# Side-chain swaps in an antibody Fv against integration host factor

The target was bacterial integration host factor.

Target sequence: MALPELSAEQRRQALAKAGEARRTRAEIKELLRTGSLTLGEVLERADGDEIVAGTKVAALLQSLPGLGKVKAKRTMEELGIAENRTIRGLGSNQRAQLLERFT

Starting Fv, with heavy (H:) and light (L:) chains each numbered sequentially: VH: QVQLVQSGAEVKKPGSSVKVSCKASGGTLSSPRVHWVRQAPGQGLEYLGYIYPLFDFTNYNEKFKGRVTITADKSTSTAYMELSSLRSEDTAVYYCARAAKGAPSGNFEYWGQGTMVTVSS VL: DVVMTQSPLSLPVTLGQPASISCRSSQSLEYSKFSHLLYWFQQRPGQSPRRLIYKVSNRASGVPDRFSGSGSGTDFTLKISRVEAEDVGVYYCMQNKGDPLTFGQGTKLEIK

Computed backbone of the complex, before any changes:
């Protein structure tokens, strides 16, 4: 085996974190769609929460009403943001450009 | 400093339509959603819907769906709300509202001065 | 729709005395990662509404510190520690969790 097996406690923690991440994505999607939350607020929350920070930028953009997968991909290409980039991985210029465009 | 300036008062007959404008100065129309709220005389606030001009996306309160149309003209920084098939209960002051750039939609920092629409026979 | 219920609807208050306005939502406004989406607006006679409190307890710029908001879940409160003459008007709570966005009926604050 290339990797050691996880302990029962490590498995439970991984499942709990995955469940929290799924709930967080659902909240972000709902709130961005309604406009109750801004992209800036999500980015700011990520500074203090690892689950939020691990959210894919593509998922954030696709949560904005009217944007969709095609426009989100085009936006990321225009801003030089890699396809699998998380919020944590955004450079300061990329963050500023997203905020300028969508807030 | 953003200001929202609305078109003037209107008197309409039942069954007609009205189109109220909301012009933004000191900011762009493309980022923040422009919301519409009305207030019948002596009554509370009632939400109509919004436009997100960046994506030309609208969302309407189901109560008014089919009668309300919200549009925007980014070149003139103006949003419009049109209400059709007017009835006497549509008599109200109509407001546009929006958040500051970077604030969430419900955080309405800017309100237009209001447009009185009177529907009478 | 999320129904927002304010109490009282009419609130006569003596100058310098405290005032309290209740707002109850028909469903929880709570989220696990983000603040409650509950707002308070003030409408002085003959004026457009003015933003007062955002996200339950945050005062808008230029709002005196005698105004405070609190609450969670379905129950929220706006308090004025010492009512002044300029506070006359109608106060509305508003939720922006549900679609559509909805307001309470309003509470008219008057000086006795």
């Amino acid at each position: 085996m290339a990797l050691p097996e996880l302990s029962a406690e490590q498995r439970r923690q991984a499942l709990a974190k995955a469940g929290e991440a799924r709930r967080t994505r659902a909240e972000i999607k709902e709130l961005l769609r309604t406009g109750s939350l801004t992209l800036g607020e999500v980015l700011e929350r990520a500074d203090g929460d690892e689950i939020v920070a691990g959210t894919k930028v593509a998922a954030l953009l696709q949560s904005l009403p009217g944007l969709g997968k095609v426009k989100a991909k085009r936006t990321m290409e225009e801003l030089g943001i890699a396809e699998n980039r998380t919020i944590r991985g955004l450079g300061s210029n990329q963050r500023a450009q997203l905020l300028e465009r969508f807030t | 400093q953003v200001q929202l300036v609305q078109s003037g008062a209107e008197v309409k007959k039942p069954g007609s339509s009205v189109k109220v404008s909301c012009k933004a100065s000191g900011g762009t129309l493309s980022s923040p959603r422009v919301h519409w709220v009305r207030q019948a005389p002596g009554q509370g606030l009632e939400y109509l819907g919004y436009i997100y001009p960046l994506f030309d996306f609208t969302n309407y309160n189901e109560k008014f769906k089919g009668r309300v149309t919200i549009t925007a003209d980014k070149s003139t920084s103006t949003a419009y709300m049109e209400l059709s098939s007017l009835r006497s209960e549509d008599t109200a002051v109509y407001y546009c509202a929006r958040a500051a750039k970077g604030a969430p939609s419900g955080n309405f920092e800017y309100w237009g001065q209001g447009t009185m629409v009177t529907v009478s026979s | 729709d999320v129904v927002m219920t304010q109490s009282p609807l009419s609130l006569p208050v003596t100058l310098g005395q405290p005032a309290s306005i209740s707002c109850r939502s028909s469903q929880s406004l709570e989220y696990s990662k983000f603040s409650h989406l509950l707002y308070w607006f003030q409408q002085r006679p003959g004026q457009s509404p003015r933003r007062l409190i955002y996200k339950v307890s945050n005062r808008a710029s230029g709002v005196p510190d005698r105004f405070s908001g609190s609450g969670s879940g379905t129950d929220f409160t706006l308090k004025i520690s010492r009512v002044e003459a300029e506070d006359v008007g109608v106060y509305y709570c508003m939720q922006n969790k549900g679609d559509p966005l909805t307001f309470g009926q309003g509470t008219k604050l008057e000086i006795k």

All structures and effects on binding were computed by a predictive model, and none was measured.

## Trial 1: H:Y52G

H:Y52G removed a CDR-H2 ring that rested on target Pro65. Following this swap, the binder was predicted to bind about as tightly as the starting design, which remained the best design so far.

H:Gly52 made no steady contact, and H:Phe55 and H:Pro104 lost touch with target Gly66 and Thr38, respectively. The contacts did not explain why these losses were tolerated.

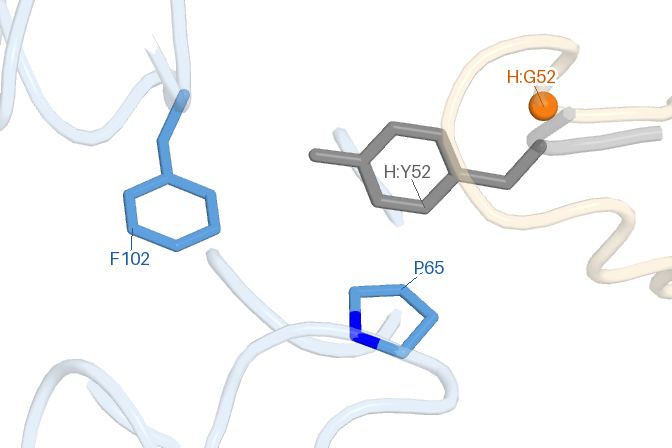
H:Y52G is shown near target Pro65 and Phe102, with the old side chain gray, the new residue orange and target residues blue. Dashes in these pictures mark polar contacts in a single prediction; only those that persist from model to model count as bonds in the text.

## Trial 2: H:F57S

H:F57S replaced another CDR-H2 ring lying against target Pro65 with a small polar side chain. The swap had a roughly neutral influence on predicted binding and was not kept.

H:Ser57 only grazed Pro65, and L:Ser32 lost its hydrogen bonding to target Glu27. Gains elsewhere, including a hydrogen bond from H:Arg33 to the backbone of target Thr34, may have compensated.

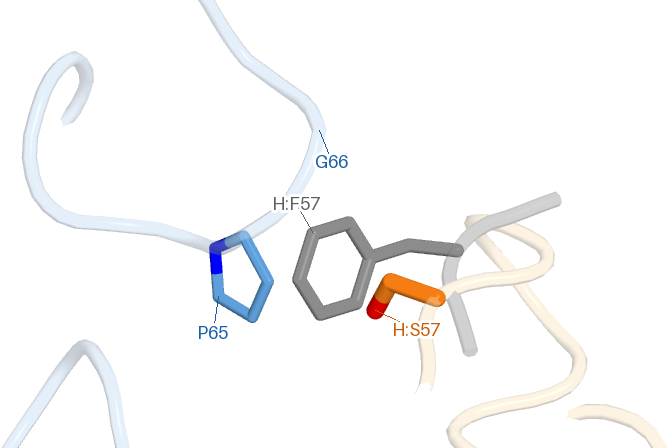
H:F57S is shown beside target Pro65 and Gly66.

## Trial 3: H:F55L

H:F55L put leucine in place of a CDR-H2 ring that contacted target Gly66, Leu67 and Phe102. This form was predicted to grip the target more tightly and became the best design so far.

H:Leu55 lightly brushed target Leu64, Pro65 and Leu67. Such light contact did not itself explain the gain, although a smaller aliphatic side chain may fit more easily beside this loop.

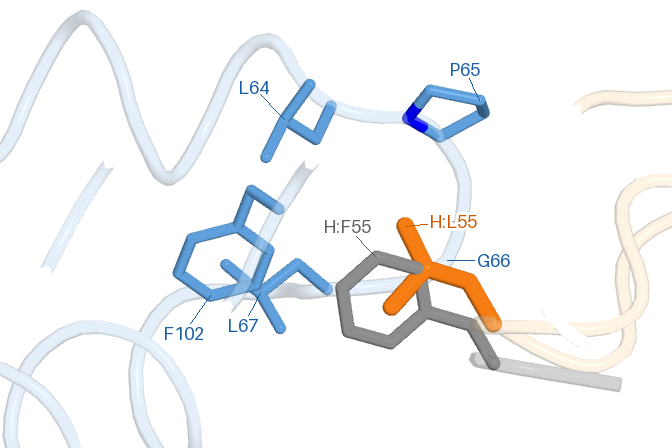
H:F55L is shown with target Leu64, Pro65, Gly66, Leu67 and Phe102.

## Trial 4: H:R33G

H:R33G removed the side chain of a CDR-H1 arginine that hydrogen-bonded to the backbone of target Leu32 and Arg33. Following the swap, the binder was expected to bind far less tightly than the best design so far, and arginine stayed.

H:Gly33 had no stable contact, and H:Ser105 lost its packing against target Gly35. Arginine probably anchored the end of the target helix, where backbone carbonyls can accept hydrogen bonds.

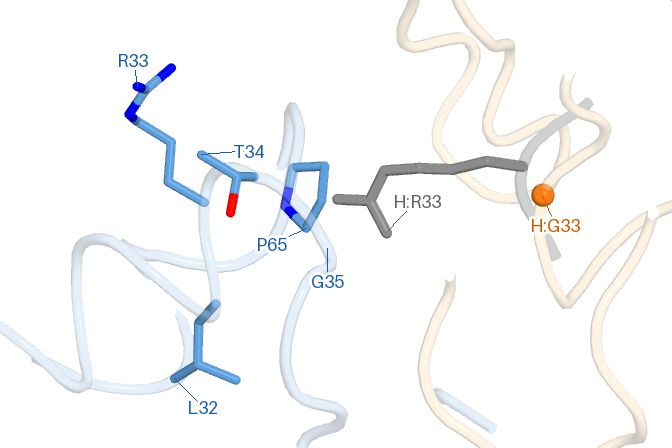
H:R33G is shown with target Leu32 to Gly35 and Pro65.

## Trial 5: H:L55Y

H:L55Y placed tyrosine where leucine skimmed target Leu64, Pro65 and Leu67. The swap disfavored modelled binding and was dropped.

H:Tyr55 lay against target Gly66 and Leu67, much as phenylalanine had, while H:Leu54 lost contact with target Phe102. Both rings fared worse than leucine, suggesting that aromatic bulk suited this position less well.

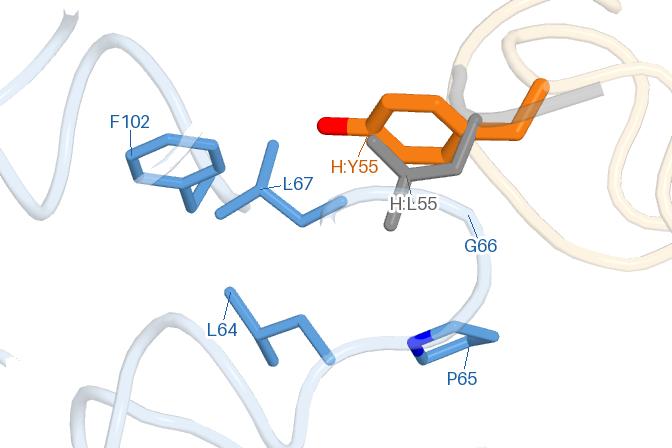
H:L55Y is shown beside target Leu64 to Leu67 and Phe102.

## Trial 6: H:Y52R

H:Y52R exchanged the ring on target Pro65 for a long, positively charged side chain. This form was computed to hold the target far less tightly and was discarded.

H:Arg52 still touched Pro65 and hydrogen-bonded to the backbone of target Phe102, but the binder shifted. H:Leu54, H:Lys101 and H:Pro104 parted from target Phe102, Thr103 and Thr38, respectively, which probably outweighed the new bond.

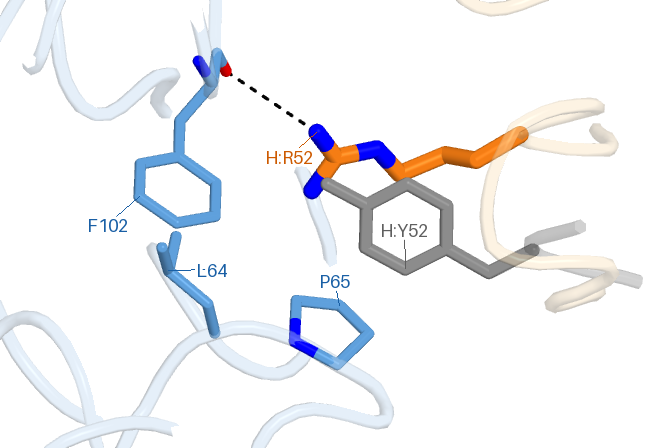
H:Y52R is shown with target Leu64, Pro65 and Phe102.

## Trial 7: H:Y52T

H:Y52T put a short, branched residue in place of the tyrosine touching target Pro65. Following this swap, predicted binding was much weaker, so tyrosine was retained.

H:Thr52 made no lasting contact. H:Leu54 left target Phe102, and the salt bridge between L:Asp99 and target Arg33 disappeared. Because glycine had been tolerated, these indirect changes were a likelier cause than loss of the ring alone.

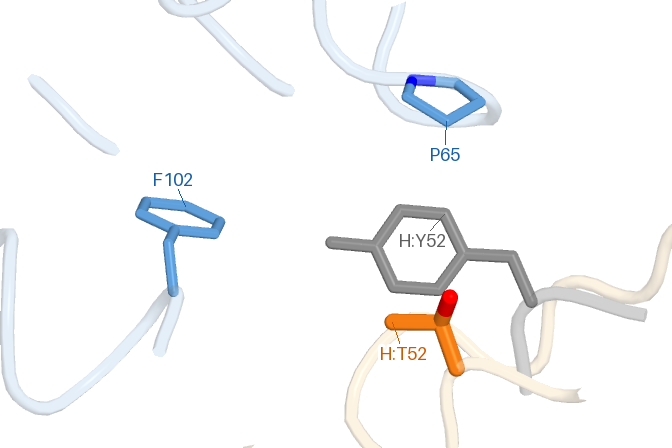
H:Y52T is shown near target Pro65 and Phe102.

## Trial 8: H:L54F

H:L54F enlarged the CDR-H2 leucine that sat against target Phe102. The swap strongly disfavored predicted binding and was not carried forward.

H:Phe54 still met Phe102, but CDR-H3 lost packing against target Gly35 and Thr38, and the L:Lys33 backbone lost its hydrogen bond to target Glu27. Accommodating the ring may have unsettled the rest of the interface.

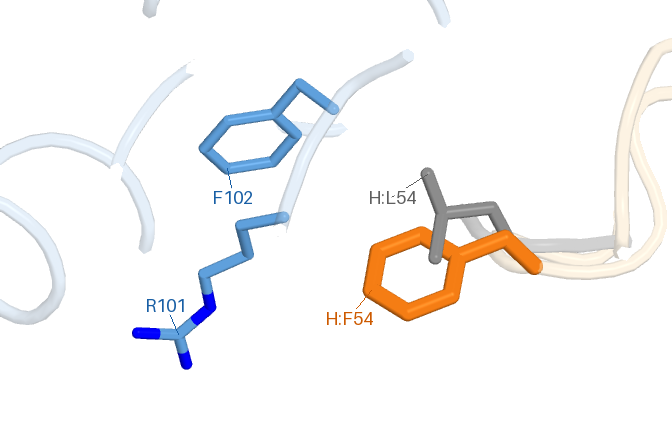
H:L54F is shown beside target Arg101 and Phe102.

## Trial 9: H:L54D

H:L54D replaced the same leucine on target Phe102 with a short acidic residue. This form was predicted to grip the target far less tightly, and leucine stayed.

H:Asp54 found no steady partner, H:Tyr52 left target Pro65, and L:Lys33 lost packing against target Glu20 and Asp49. A carboxylate is a poor match for a nonpolar ring. With trial 8, this suggested that both hydrophobicity and size mattered here.

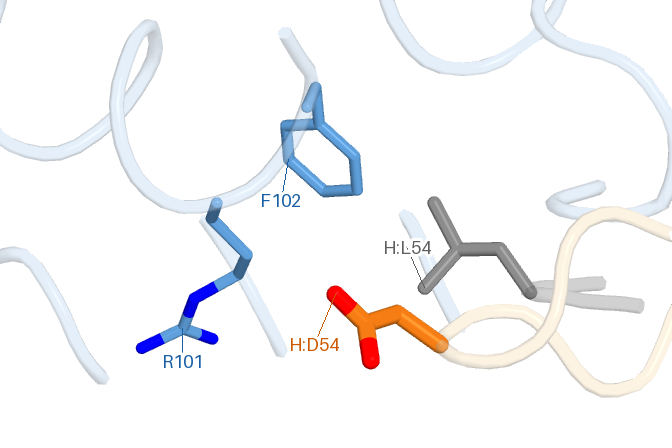
H:L54D is shown with target Arg101 and Phe102.

## Trial 10: H:R33E

H:R33E reversed the charge of the residue bonded to the backbone of target Leu32 and Arg33. Following the swap, the binder was expected to bind far less tightly, and the variant was set aside.

The complex could not be modelled with confidence, so its contacts were uncertain. Glutamate cannot donate arginine's hydrogen bonds and would plausibly be repelled by backbone carbonyls.

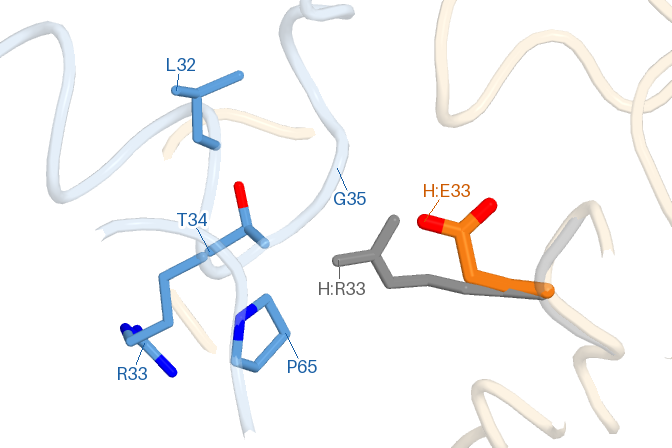
H:R33E is overlaid on the earlier design's pose, near target Leu32 to Gly35 and Pro65.

## Trial 11: L:S35N

L:S35N lengthened a CDR-L1 serine that had no consistent contact with the target. Its influence on computed binding was about neutral, and the best design so far was unchanged.

L:Asn35 reached target Arg45, and L:Lys97 formed a salt bridge with target Glu27. However, L:Tyr31 and L:Ser32 let go of Glu27, so gains and losses may have cancelled.

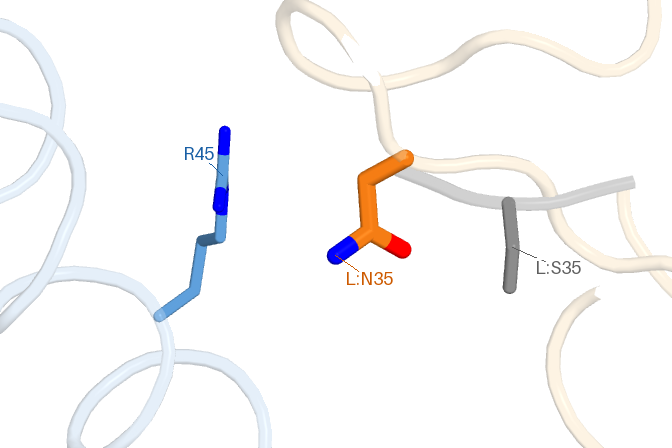
L:S35N is shown next to target Arg45.

## Trial 12: H:Y52M

H:Y52M substituted a flexible nonpolar chain for the ring on target Pro65. This form was modelled as gripping the target less tightly and was not kept.

H:Met52 preserved the Pro65 contact, and H:Arg33 and H:Tyr50 gained contacts, but CDR-H3 lost packing against target Thr38 and Thr103 and its backbone hydrogen bond to target Gly35. As with arginine and threonine, the cost seemed to arise elsewhere in the interface.

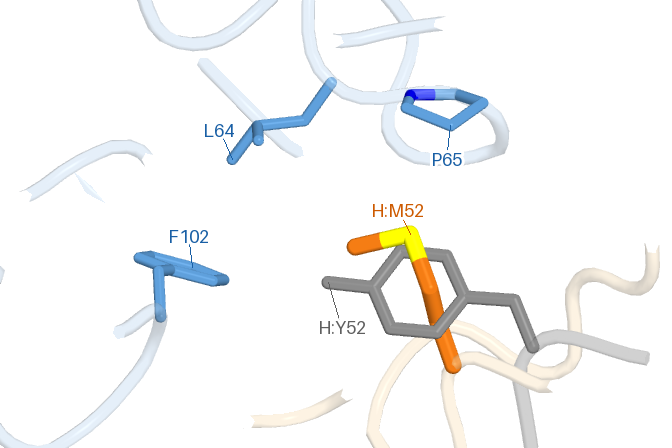
H:Y52M is shown with target Leu64, Pro65 and Phe102.

## Trial 13: L:Y31W

L:Y31W enlarged a CDR-L1 ring that lay against target Glu27 and Leu31. Following this swap, the binder was predicted to bind more tightly, making H:F55L + L:Y31W the best design so far.

L:Trp31 kept those contacts and also reached target Glu30. The broader indole probably covered more of the helix face without displacing its neighbors.

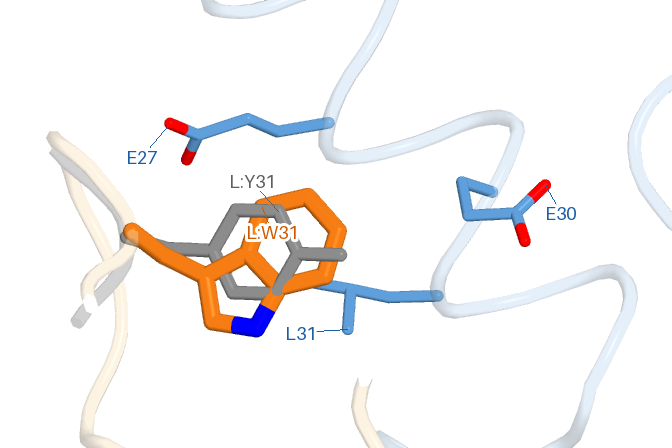
L:Y31W is shown beside target Glu27, Glu30 and Leu31.

## Trial 14: H:Y50R

H:Y50R introduced a positive charge where a CDR-H2 tyrosine made only glancing contact with target Arg33 and Thr34. The swap heavily disfavored predicted binding and was rejected.

H:Arg50 hydrogen-bonded to the backbone of target Thr34 and touched target Gly35, and the binder moved. Despite other new contacts, H:Ser31 and H:Arg33 lost hydrogen bonds to the target backbone at Thr103 and Arg33, respectively, and H:Leu54 left target Phe102. The lost contacts were apparently worth more.

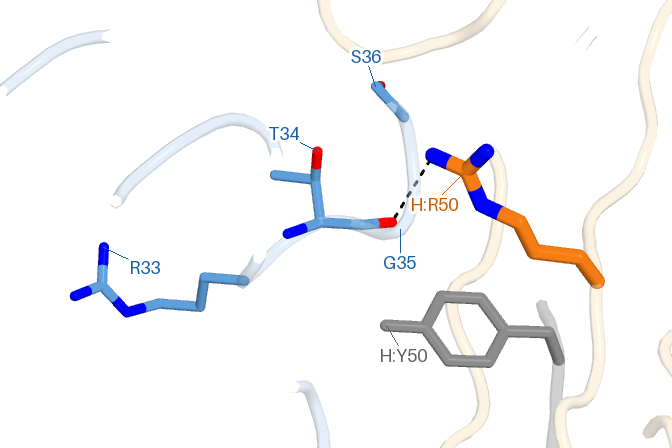
H:Y50R is shown with target Arg33, Thr34, Gly35 and Ser36.

## Trial 15: H:R33A

H:R33A left a methyl group where arginine had bonded to the backbone of target Leu32 and Arg33. This form was expected to hold the target far less tightly and was discarded.

H:Ala33 made no steady contact, and H:Leu55 took over target Phe102 from H:Leu54. As with glycine and glutamate, the likely cause was the loss of a long hydrogen-bond donor.

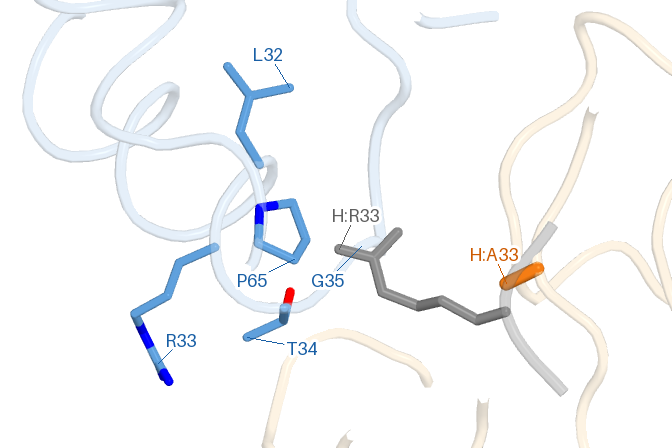
H:R33A is shown near target Leu32 to Gly35 and Pro65.

## Trial 16: L:N96H

L:N96H replaced a CDR-L3 asparagine that hydrogen-bonded to target Ser36 through its backbone and side chain. The swap favored predicted binding and was added to the best design so far.

L:His96 retained that bonding and also rested against target Thr34 and Ser36. The imidazole probably helped by adding a flat packing surface while filling the same polar role.

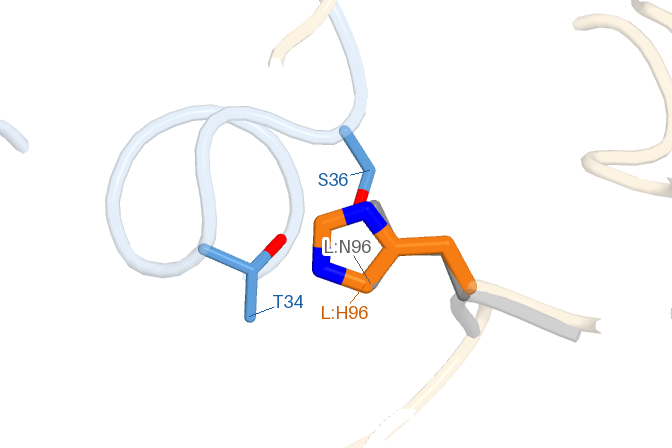
L:N96H is shown beside target Thr34 and Ser36.

## Final design

The overall best design was H:F55L + L:Y31W + L:N96H. It was predicted to bind far more tightly than the starting design, and its interface was modelled with confidence.

Final sequence: VH: QVQLVQSGAEVKKPGSSVKVSCKASGGTLSSPRVHWVRQAPGQGLEYLGYIYPLLDFTNYNEKFKGRVTITADKSTSTAYMELSSLRSEDTAVYYCARAAKGAPSGNFEYWGQGTMVTVSS VL: DVVMTQSPLSLPVTLGQPASISCRSSQSLEWSKFSHLLYWFQQRPGQSPRRLIYKVSNRASGVPDRFSGSGSGTDFTLKISRVEAEDVGVYYCMQHKGDPLTFGQGTKLEIK

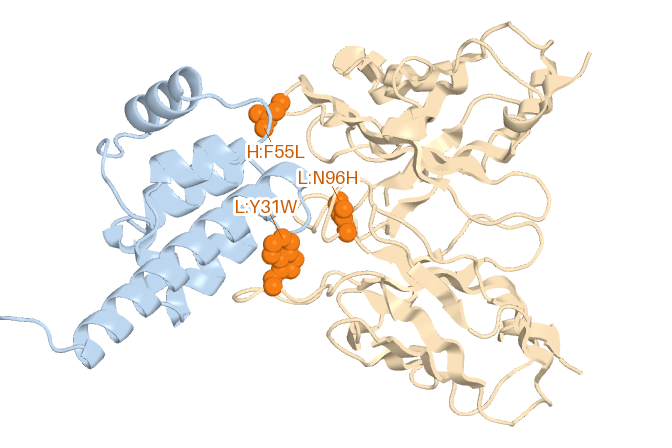
The whole final complex is shown with the target pale blue, the binder pale orange and the side chains that differ from the start as orange spheres.

## What the predictions favored

The predictions favored modest swaps that left the surrounding contacts intact. In the light chain, these were a broad aromatic ring, L:Trp31, on the target helix at Glu27, Glu30 and Leu31, and a hydrogen-bonding ring, L:His96, at target Thr34 and Ser36. In the heavy chain, they favored the long donor H:Arg33 against the target backbone around Arg33, and medium-sized aliphatic side chains, H:Leu54 and H:Leu55, on the nonpolar patch of target Leu64, Pro65 and Phe102.

The modelled interface also included L:Phe34 against target Ile28, Leu31 and Leu37, and CDR-H3 along target Gly35, Thr38, Glu41 and Thr103. Salt bridges joined L:Lys33 to target Glu20 and Asp49, L:Lys55 to target Glu41, and L:Asp99 to target Arg33. These binder positions were not varied, so their preferences remained untested.

H:Y52G, H:F57S and L:S35N made little predicted difference. The predictions argued against replacing H:Arg33, placing phenylalanine or aspartate at H:Leu54, or returning a ring to H:Leu55. They also disfavored threonine or methionine at H:Tyr52, and arginine at H:Tyr50 or H:Tyr52, where new hydrogen bonds came with a shifted binder and the loss of established contacts.